The target is a bacterial polymerase nucleotidyl transferase domain-containing protein.

Target sequence: MADNKQQIFKLILDNKQAFRDLGANRVGLFGSFVRDEQVDNSDVDLLVEFLPGQKNYKNLLGVADLAEKLMGREVEVLTPQSVSPYIAPYIKKEIKYVQTA

Starting minibinder sequence: MSRRLDLLFDIVNYFIDLAREQPSKRTIMIGQFFIDIIRDTAKEENEETEEVKRKIASAQAQLEEIYVSLPPGAGKGNVDNDKVFRMVDEINQ

Modelled complex:
């Protein structure tokens, strides 16, 4: 089970081919983990930018399931355009990205 | 409004109803994902009309309302993925 943002980044990097195969161009971390405010039952908040033509329901589920398997935590996956304009600026201030493609 | 946009709104409404019945972050996440798909589809089809914009705003507001009311530790919900895949396949016909 991932306990901090450094472990999350390492898990994504160590498995970047699998994320790329599911269409992820890069994966952003936000929320409690990026702020070092996570607790024992915190979920992981990811923002996924998909490669062209790869943004579909199967790949969304695939990324969420892969991340949960690797991290041992519940994972929530957003895309840049699924975020309401009222909360997007707050995410943008804290997000840290990992390239997967 | 095109048939494809109508079907996509049907999917979003399914997730709104499911999130109200069985609140979960996963269900809300999927609803928001299909709003993203609606935005892409409306742009590609030159259908960024005021009607479509209002429906998007309404759906987004409903999902946000459910999100802020989520109980701590809400689970994943009971998403019927086979049903969703069938609805997506129908859109792509």
């Amino acid at each position: 089970m991932a306990d901090n943002k450094q472990q999350i980044f390492k898990l994504i990097l160590d498995n970047k081919q699998a994320f790329r195969d599911l269409g992820a161009n890069r994966v952003g971390l936000f929320g409690s983990f990026v702020r070092d405010e996570q607790v024992d039952n915190s979920d992981v908040d990811l923002l996924v930018e998909f490669l062209p033509g790869q943004k579909n329901y199967k790949n969304l589920l695939g990324v969420a399931d892969l991340a949960e398997k690797l991290m041992g935590r519940e994972v929530e996956v957003l895309t840049p355009q699924s975020v309401s304009p009222y909360i997007a600026p707050y995410i943008k201030k804290e997000i840290k990205y990992v390239q997967t493609a | 409004m095109s048939r494809r946009l109508d079907l996509l709104f049907d999917i979003v409404n399914y997730f709104i109803d499911l999130a109200r019945e069985q609140p979960s972050k996963r269900t809300i996440m999927i609803g928001q994902f299909f709003i993203d798909i609606i935005r892409d589809t409306a742009k590609e089809e030159n259908e960024e009309t005021e009607e479509v914009k209002r429906k998007i705003a309404s759906a987004q507001a409903q999902l946000e309302e459910i999100y802020v009311s989520l109980p701590p530790g809400a689970g994943k919900g009971n998403v019927d993925n086979d049903k969703v895949f069938r609805m997506v396949d129908e859109i792509n016909q």

Every structure here was predicted and every effect was read from a computed interface score, so nothing was measured.

The first step, F33L in binder helix 2, left predicted affinity far lower than that of the starting design. The phenylalanine had rested against target K55, N56, Y57, L60 and T79, whereas leucine reached only K55 and L60. Binder D36, I37 and R39 each lost a contact too, suggesting that the ring helped seat this stretch of the helix.

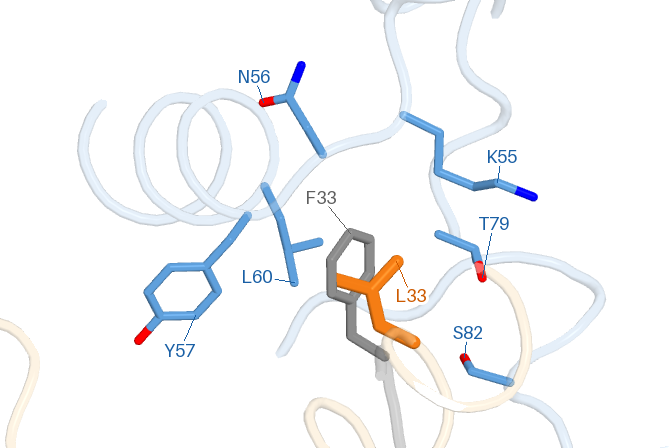
F33L near target K55, N56, Y57, L60 and T79, with the old side chain in gray, the new one in orange and target residues in blue. Dashes in these pictures mark polar contacts in a single prediction; the text follows the consensus of the predictions, so the two can differ.

K25A/F33L, also made on the starting design, was far inferior by the score. Besides removing the ring, it took away the positive charge with which binder K25, earlier in helix 2, had paired with target D43. The binder could not be placed reliably, so its new contacts were unknown.

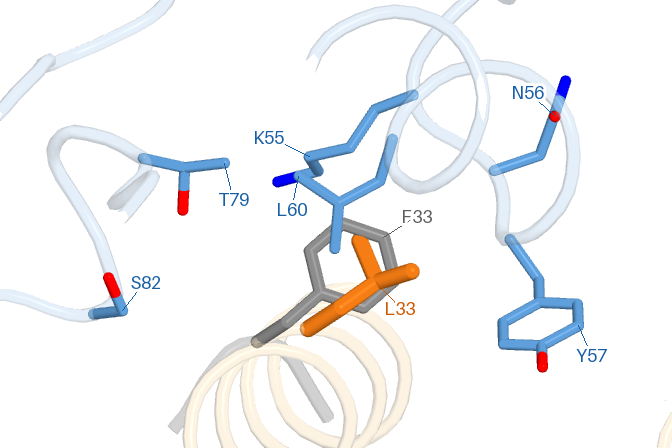
The F33L mutation of this pair, with target K55, Y57, L60 and T79.

F33W/F34D was expected to reduce affinity greatly. Tryptophan kept only target L60 of the original partners, turning instead to target L61 and A64 and hydrogen bonding to the backbone of V77. The neighbouring aspartate still touched target Y57 and added a hydrogen bond to it. The larger ring may not have fitted the phenylalanine's site, or a charge beside the tyrosine may have been costly; the pair did not separate these possibilities.

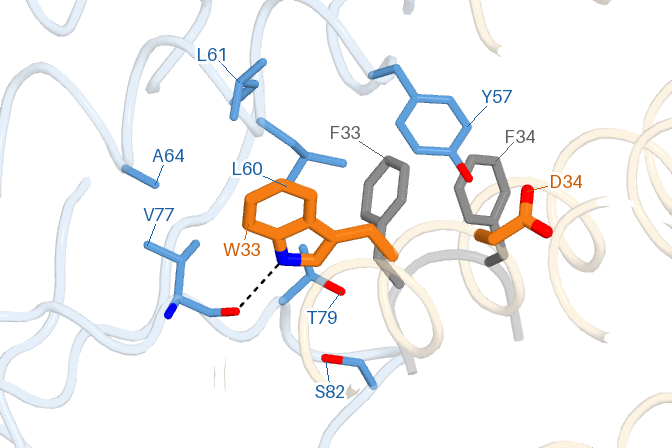
F33W/F34D among target Y57, L60, L61, A64 and V77.

With F15W, in binder helix 1, predicted affinity was much lower. F15 had only grazed target Y57, and tryptophan made no consistent contact with the target. Yet binder F33 lost target K55 and T79, and binder F34 lost target Y57, so the added bulk probably disturbed the rings of helix 2 indirectly.

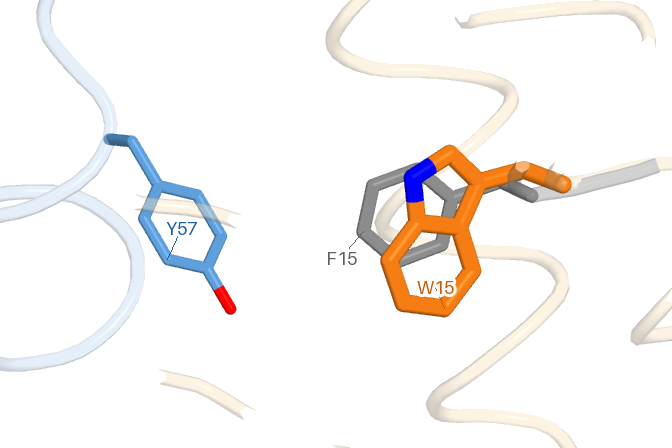
F15W and target Y57.

R39K, in helix 2, was superior by the score and became the best design so far. Lysine kept the arginine's hydrogen bond to the backbone of target Q81 and also lay against that residue, while binder D36 and D40 gained hydrogen bonds to it. The slimmer side chain, carrying the same charge, may have let these polar groups gather more closely.

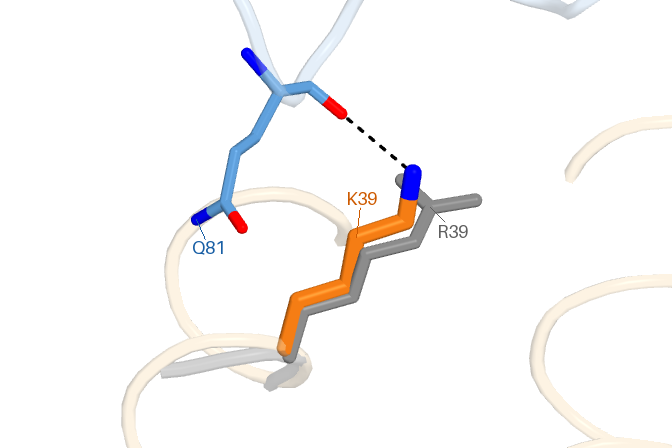
R39K beside target Q81.

Adding Q60F in binder helix 3 was expected to enhance affinity, and it was carried forward with R39K. Glutamine had only skimmed target residues 81 to 85, but phenylalanine settled against S82, V83, S84 and P85 there. A flat, nonpolar ring plausibly suited this stretch because it could cover both backbone and proline. Farther away, binder R26 gained a hydrogen bond to the target V75 backbone and a salt bridge to target E76, and binder Q32 met target S82.

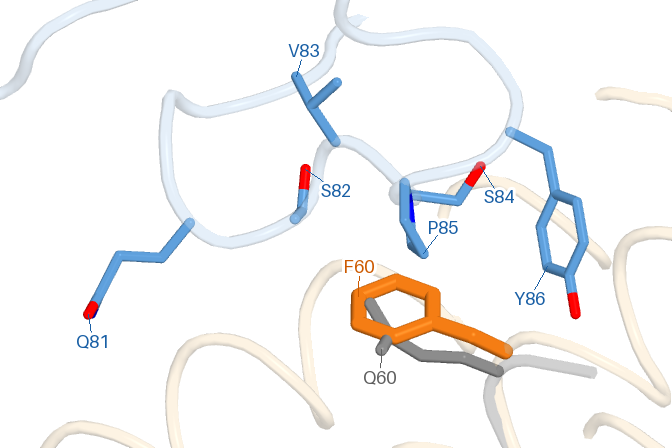
Q60F alongside target Q81, S82, V83, S84, P85 and Y86.

K76E, in a binder loop, gave lower predicted affinity than the R39K/Q60F design. The lysine had formed a salt bridge with target E68 and touched target E74. Glutamate put a negative charge close to E68 instead, probably turning attraction into repulsion at this acidic part of the target.

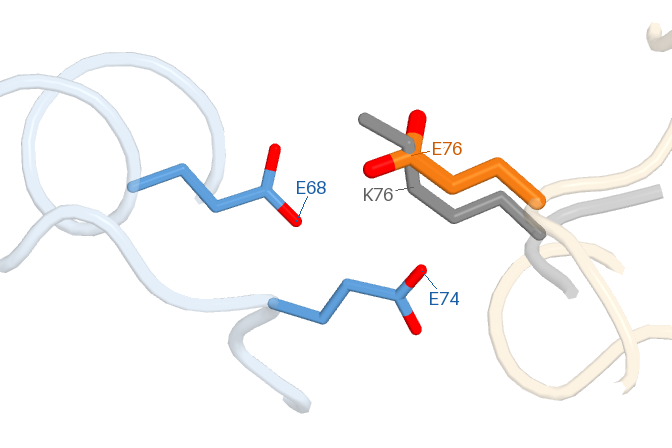
K76E with target E68 and E74.

The next step, N81M in binder helix 4, was inferior by the score. Asparagine had hydrogen bonded to target Y57, and methionine replaced that bond with packing against target Y57 and L61. Binder I30 also shifted from the tyrosine to L61. The extra nonpolar contact apparently did not make up for the lost polar one.

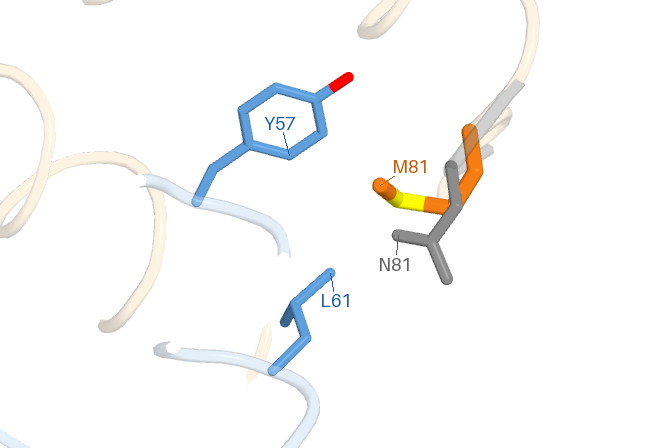
N81M with target Y57 and L61.

Predicted affinity was far lower after D36N, in helix 2. Aspartate had made a salt bridge with target K55, hydrogen bonded to target T79 and Q81, and touched target S82. Asparagine retained only the bond to T79 and some packing against Q81, and binder K39 and D40 each lost a contact with that glutamine. Since aspartate and asparagine are nearly the same size, the negative charge was probably what mattered.

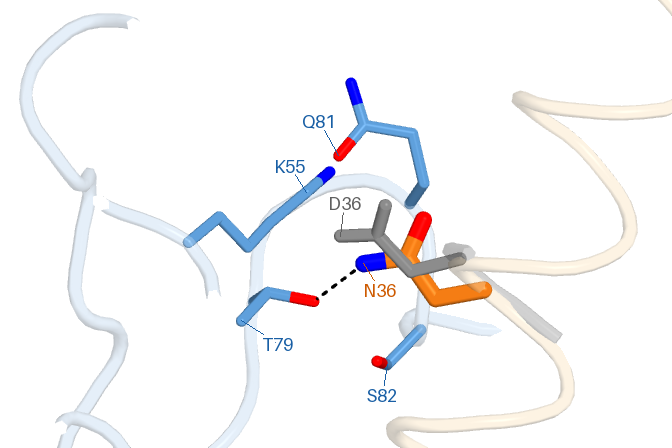
D36N among target K55, T79, Q81 and S82.

Q32N/F33H was far inferior by the score to the best design so far. Binder residue 32 moved from target S82 to L78. Histidine stayed against target N56, Y57 and L60 and hydrogen bonded to the Y57 backbone, but no longer reached target K55 or T79. A smaller, more polar ring may have filled the site poorly, although either mutation could have contributed.

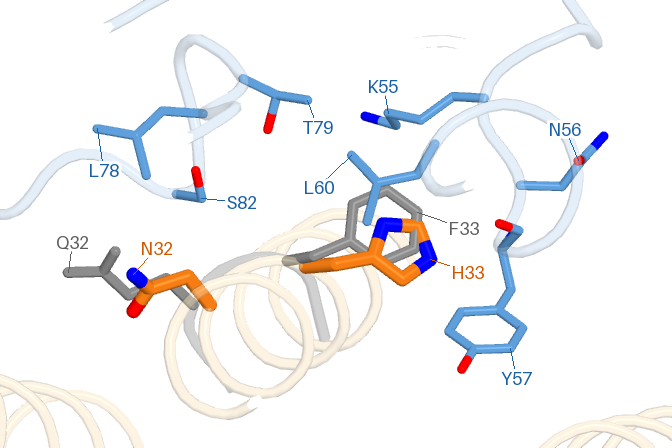
Q32N/F33H with target K55, N56, Y57, L60, L78, T79 and S82.

Q32L/F34I, on either side of binder F33, was expected to reduce affinity sharply. Leucine left target S82 for L78, as asparagine had, and isoleucine failed to hold the contact that F34 had made with target Y57. Binder I37 also lost target K55. Either change could have been responsible, and keeping F33 alone was evidently not enough.

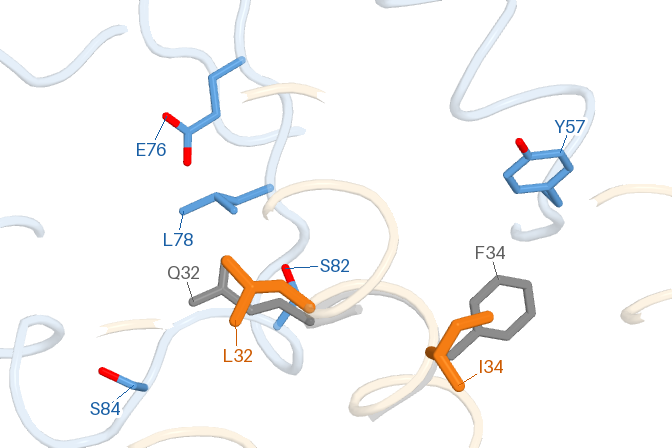
Q32L/F34I with target Y57, L78 and S82.

For K25T/F33M, predicted affinity was much lower, and no trustworthy arrangement of the complex emerged. Threonine could not supply the lysine's salt bridge to target D43, and flexible methionine lacked the flat ring that had lain among target K55, Y57 and L60. How the loss divided between them was unclear.

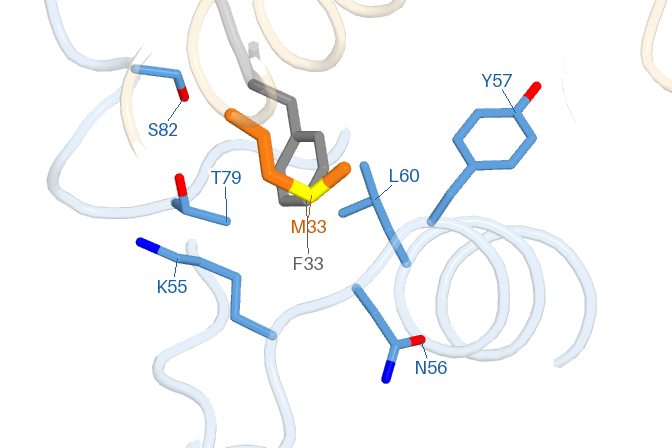
The F33M mutation of this pair, with target K55, Y57, L60 and T79.

F33L was then tried on the R39K/Q60F design and was again far inferior by the score. As before, leucine touched only target K55 and L60. New contacts elsewhere, including a hydrogen bond from binder Y67 to target E76, did not compensate, so the improved design seemed to depend on the ring as well.

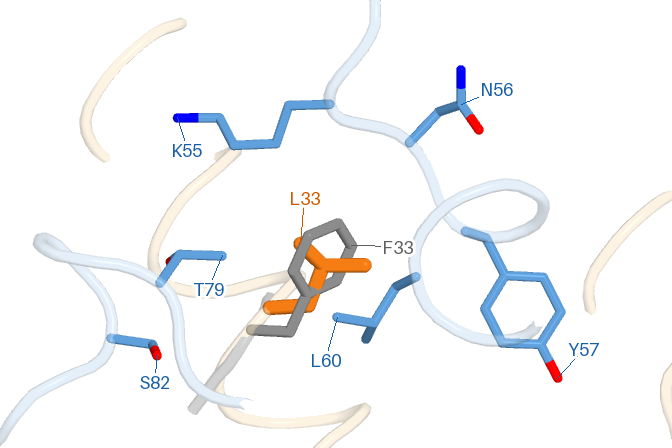
F33L with target K55, N56, Y57, L60 and T79.

F33S/K39V was expected to reduce affinity by a wide margin. Serine offered little to fill the phenylalanine's place, and the valine side chain could not reproduce the lysine's hydrogen bond to the target Q81 backbone. These remained chemical inferences, because the binder's position was too uncertain to reveal new contacts.

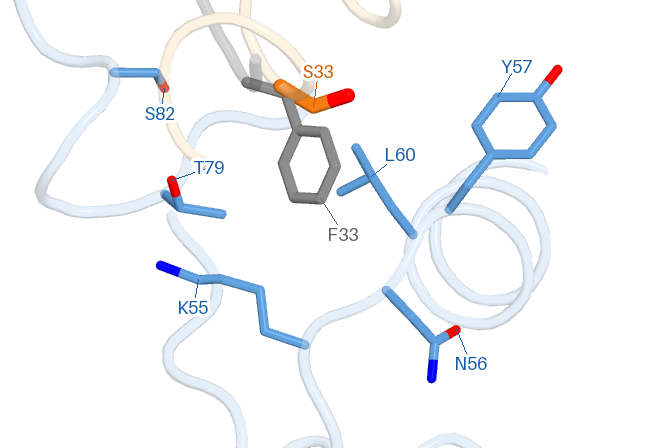
The F33S mutation of this pair, with target K55, Y57, L60 and T79.

I30S, in helix 2, left predicted affinity about the same and was not kept. Serine still touched target Y57 and added a hydrogen bond to it, perhaps offsetting the lost nonpolar surface. Binder R26 traded its links to target V75 and E76 for a salt bridge with target D65. The same trade had accompanied several inferior variants, so by itself it was unlikely to explain them.

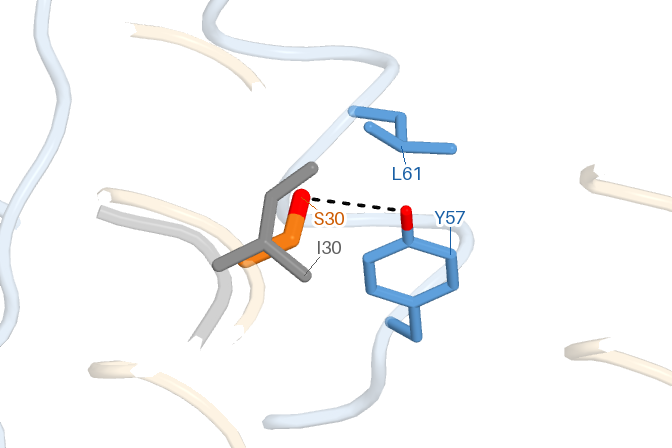
I30S near target Y57 and L61.

M29N/E64H gave higher predicted affinity, and both mutations joined the best design so far. In helix 2, methionine had lain against target L60, E76 and V77; asparagine instead hydrogen bonded to E76 and touched target L78. In helix 3, histidine rested against target Y86, as glutamate had. A polar partner for the target carboxylate, a ring against the tyrosine, or both may have helped, but neither mutation was tested alone.

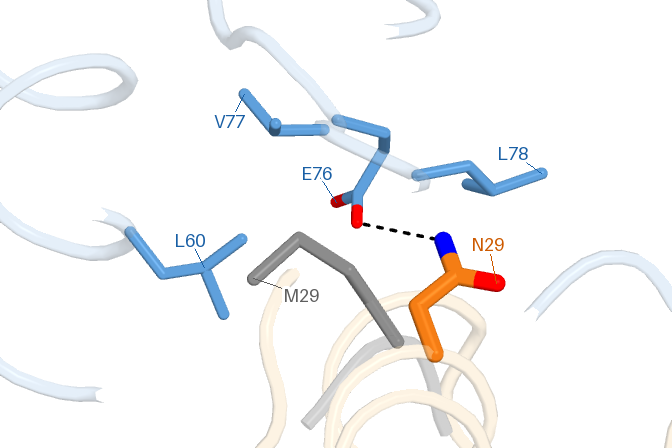
The M29N mutation of this pair, with target L60, E76, V77 and L78.

Against that design, D36L/N81F was far inferior by the score, and the complex could not be modelled with confidence. The mutations removed the groups behind the salt bridge to target K55 and the hydrogen bonds to target T79 and Y57. The result agreed with the earlier single mutations at both positions, without showing how much each cost here.

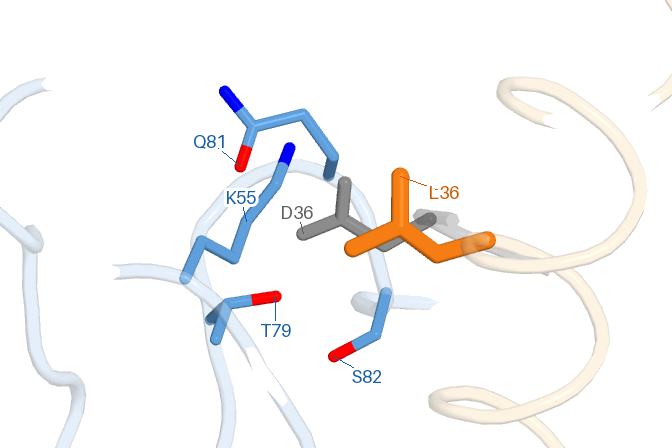
The D36L mutation of this pair, with target K55, T79, Q81 and S82.

N81W was expected to reduce affinity. Tryptophan touched target Y57 and L61, but asparagine by now did so too, while also hydrogen bonding to the tyrosine. Binder I30 and V84 lost target Y57, and binder F85 lost target K58. As with methionine, the missing hydrogen bond was a likely cause, possibly compounded by crowding.

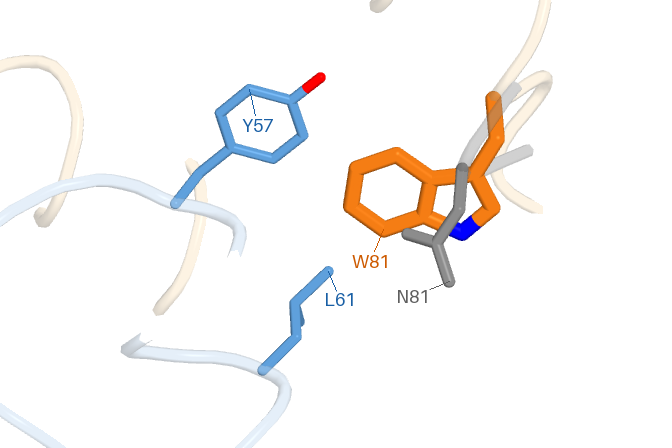
N81W with target Y57 and L61.

K25R was about equal by the score and was not adopted. Arginine made the same salt bridges as lysine, to target D43 and D45, and likewise touched target E76. Either long, positive side chain appeared to serve this acidic patch.

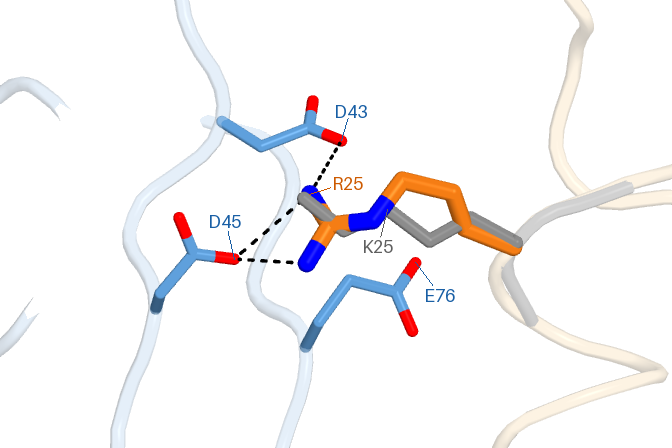
K25R with target D43, D45 and E76.

The best design overall carried M29N/R39K/Q60F/E64H. Its predicted affinity was far higher than that of the starting design, and its interface was modelled with confidence.

Final sequence: MSRRLDLLFDIVNYFIDLAREQPSKRTINIGQFFIDIIKDTAKEENEETEEVKRKIASAFAQLHEIYVSLPPGAGKGNVDNDKVFRMVDEINQ

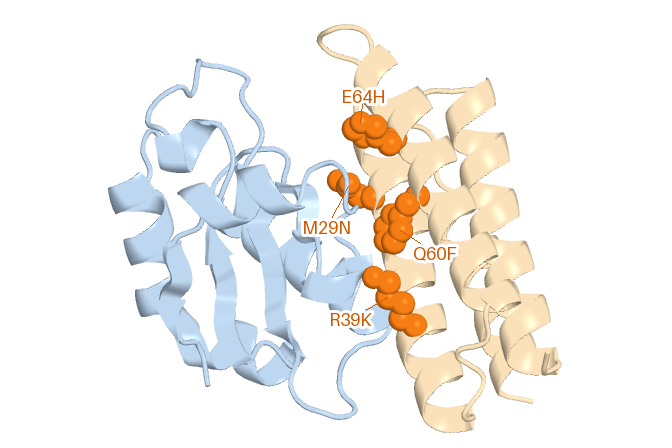
The whole final complex, with the target in pale blue, the binder in pale orange and the side chains of M29N/R39K/Q60F/E64H as orange spheres.

The predictions favored an interface carried by binder helix 2, with phenylalanine at position 33 against target K55, N56, Y57, L60 and T79, and aspartate at position 36 paired with target K55. Leucine at 33 and asparagine at 36 were each very costly alone, and every double mutation that changed either position also fared badly. Around that core, they favored lysine at binder position 39 beside target Q81, phenylalanine at 60 over target S82 to P85, and a hydrogen-bonding asparagine at 81 next to target Y57. Binder N29 and H64, facing target E76 and Y86, were supported only as a pair.

Positive side chains suited the target's acidic residues: lysine at binder position 76 for target E68, and lysine or arginine at 25 for target D43 and D45. Binder position 30 accepted either isoleucine or serine. The predictions argued against a negative charge at binder position 76, large nonpolar side chains at 81 and tryptophan at 15. They also leaned toward keeping binder Q32 and F34, although those two were changed only in combinations.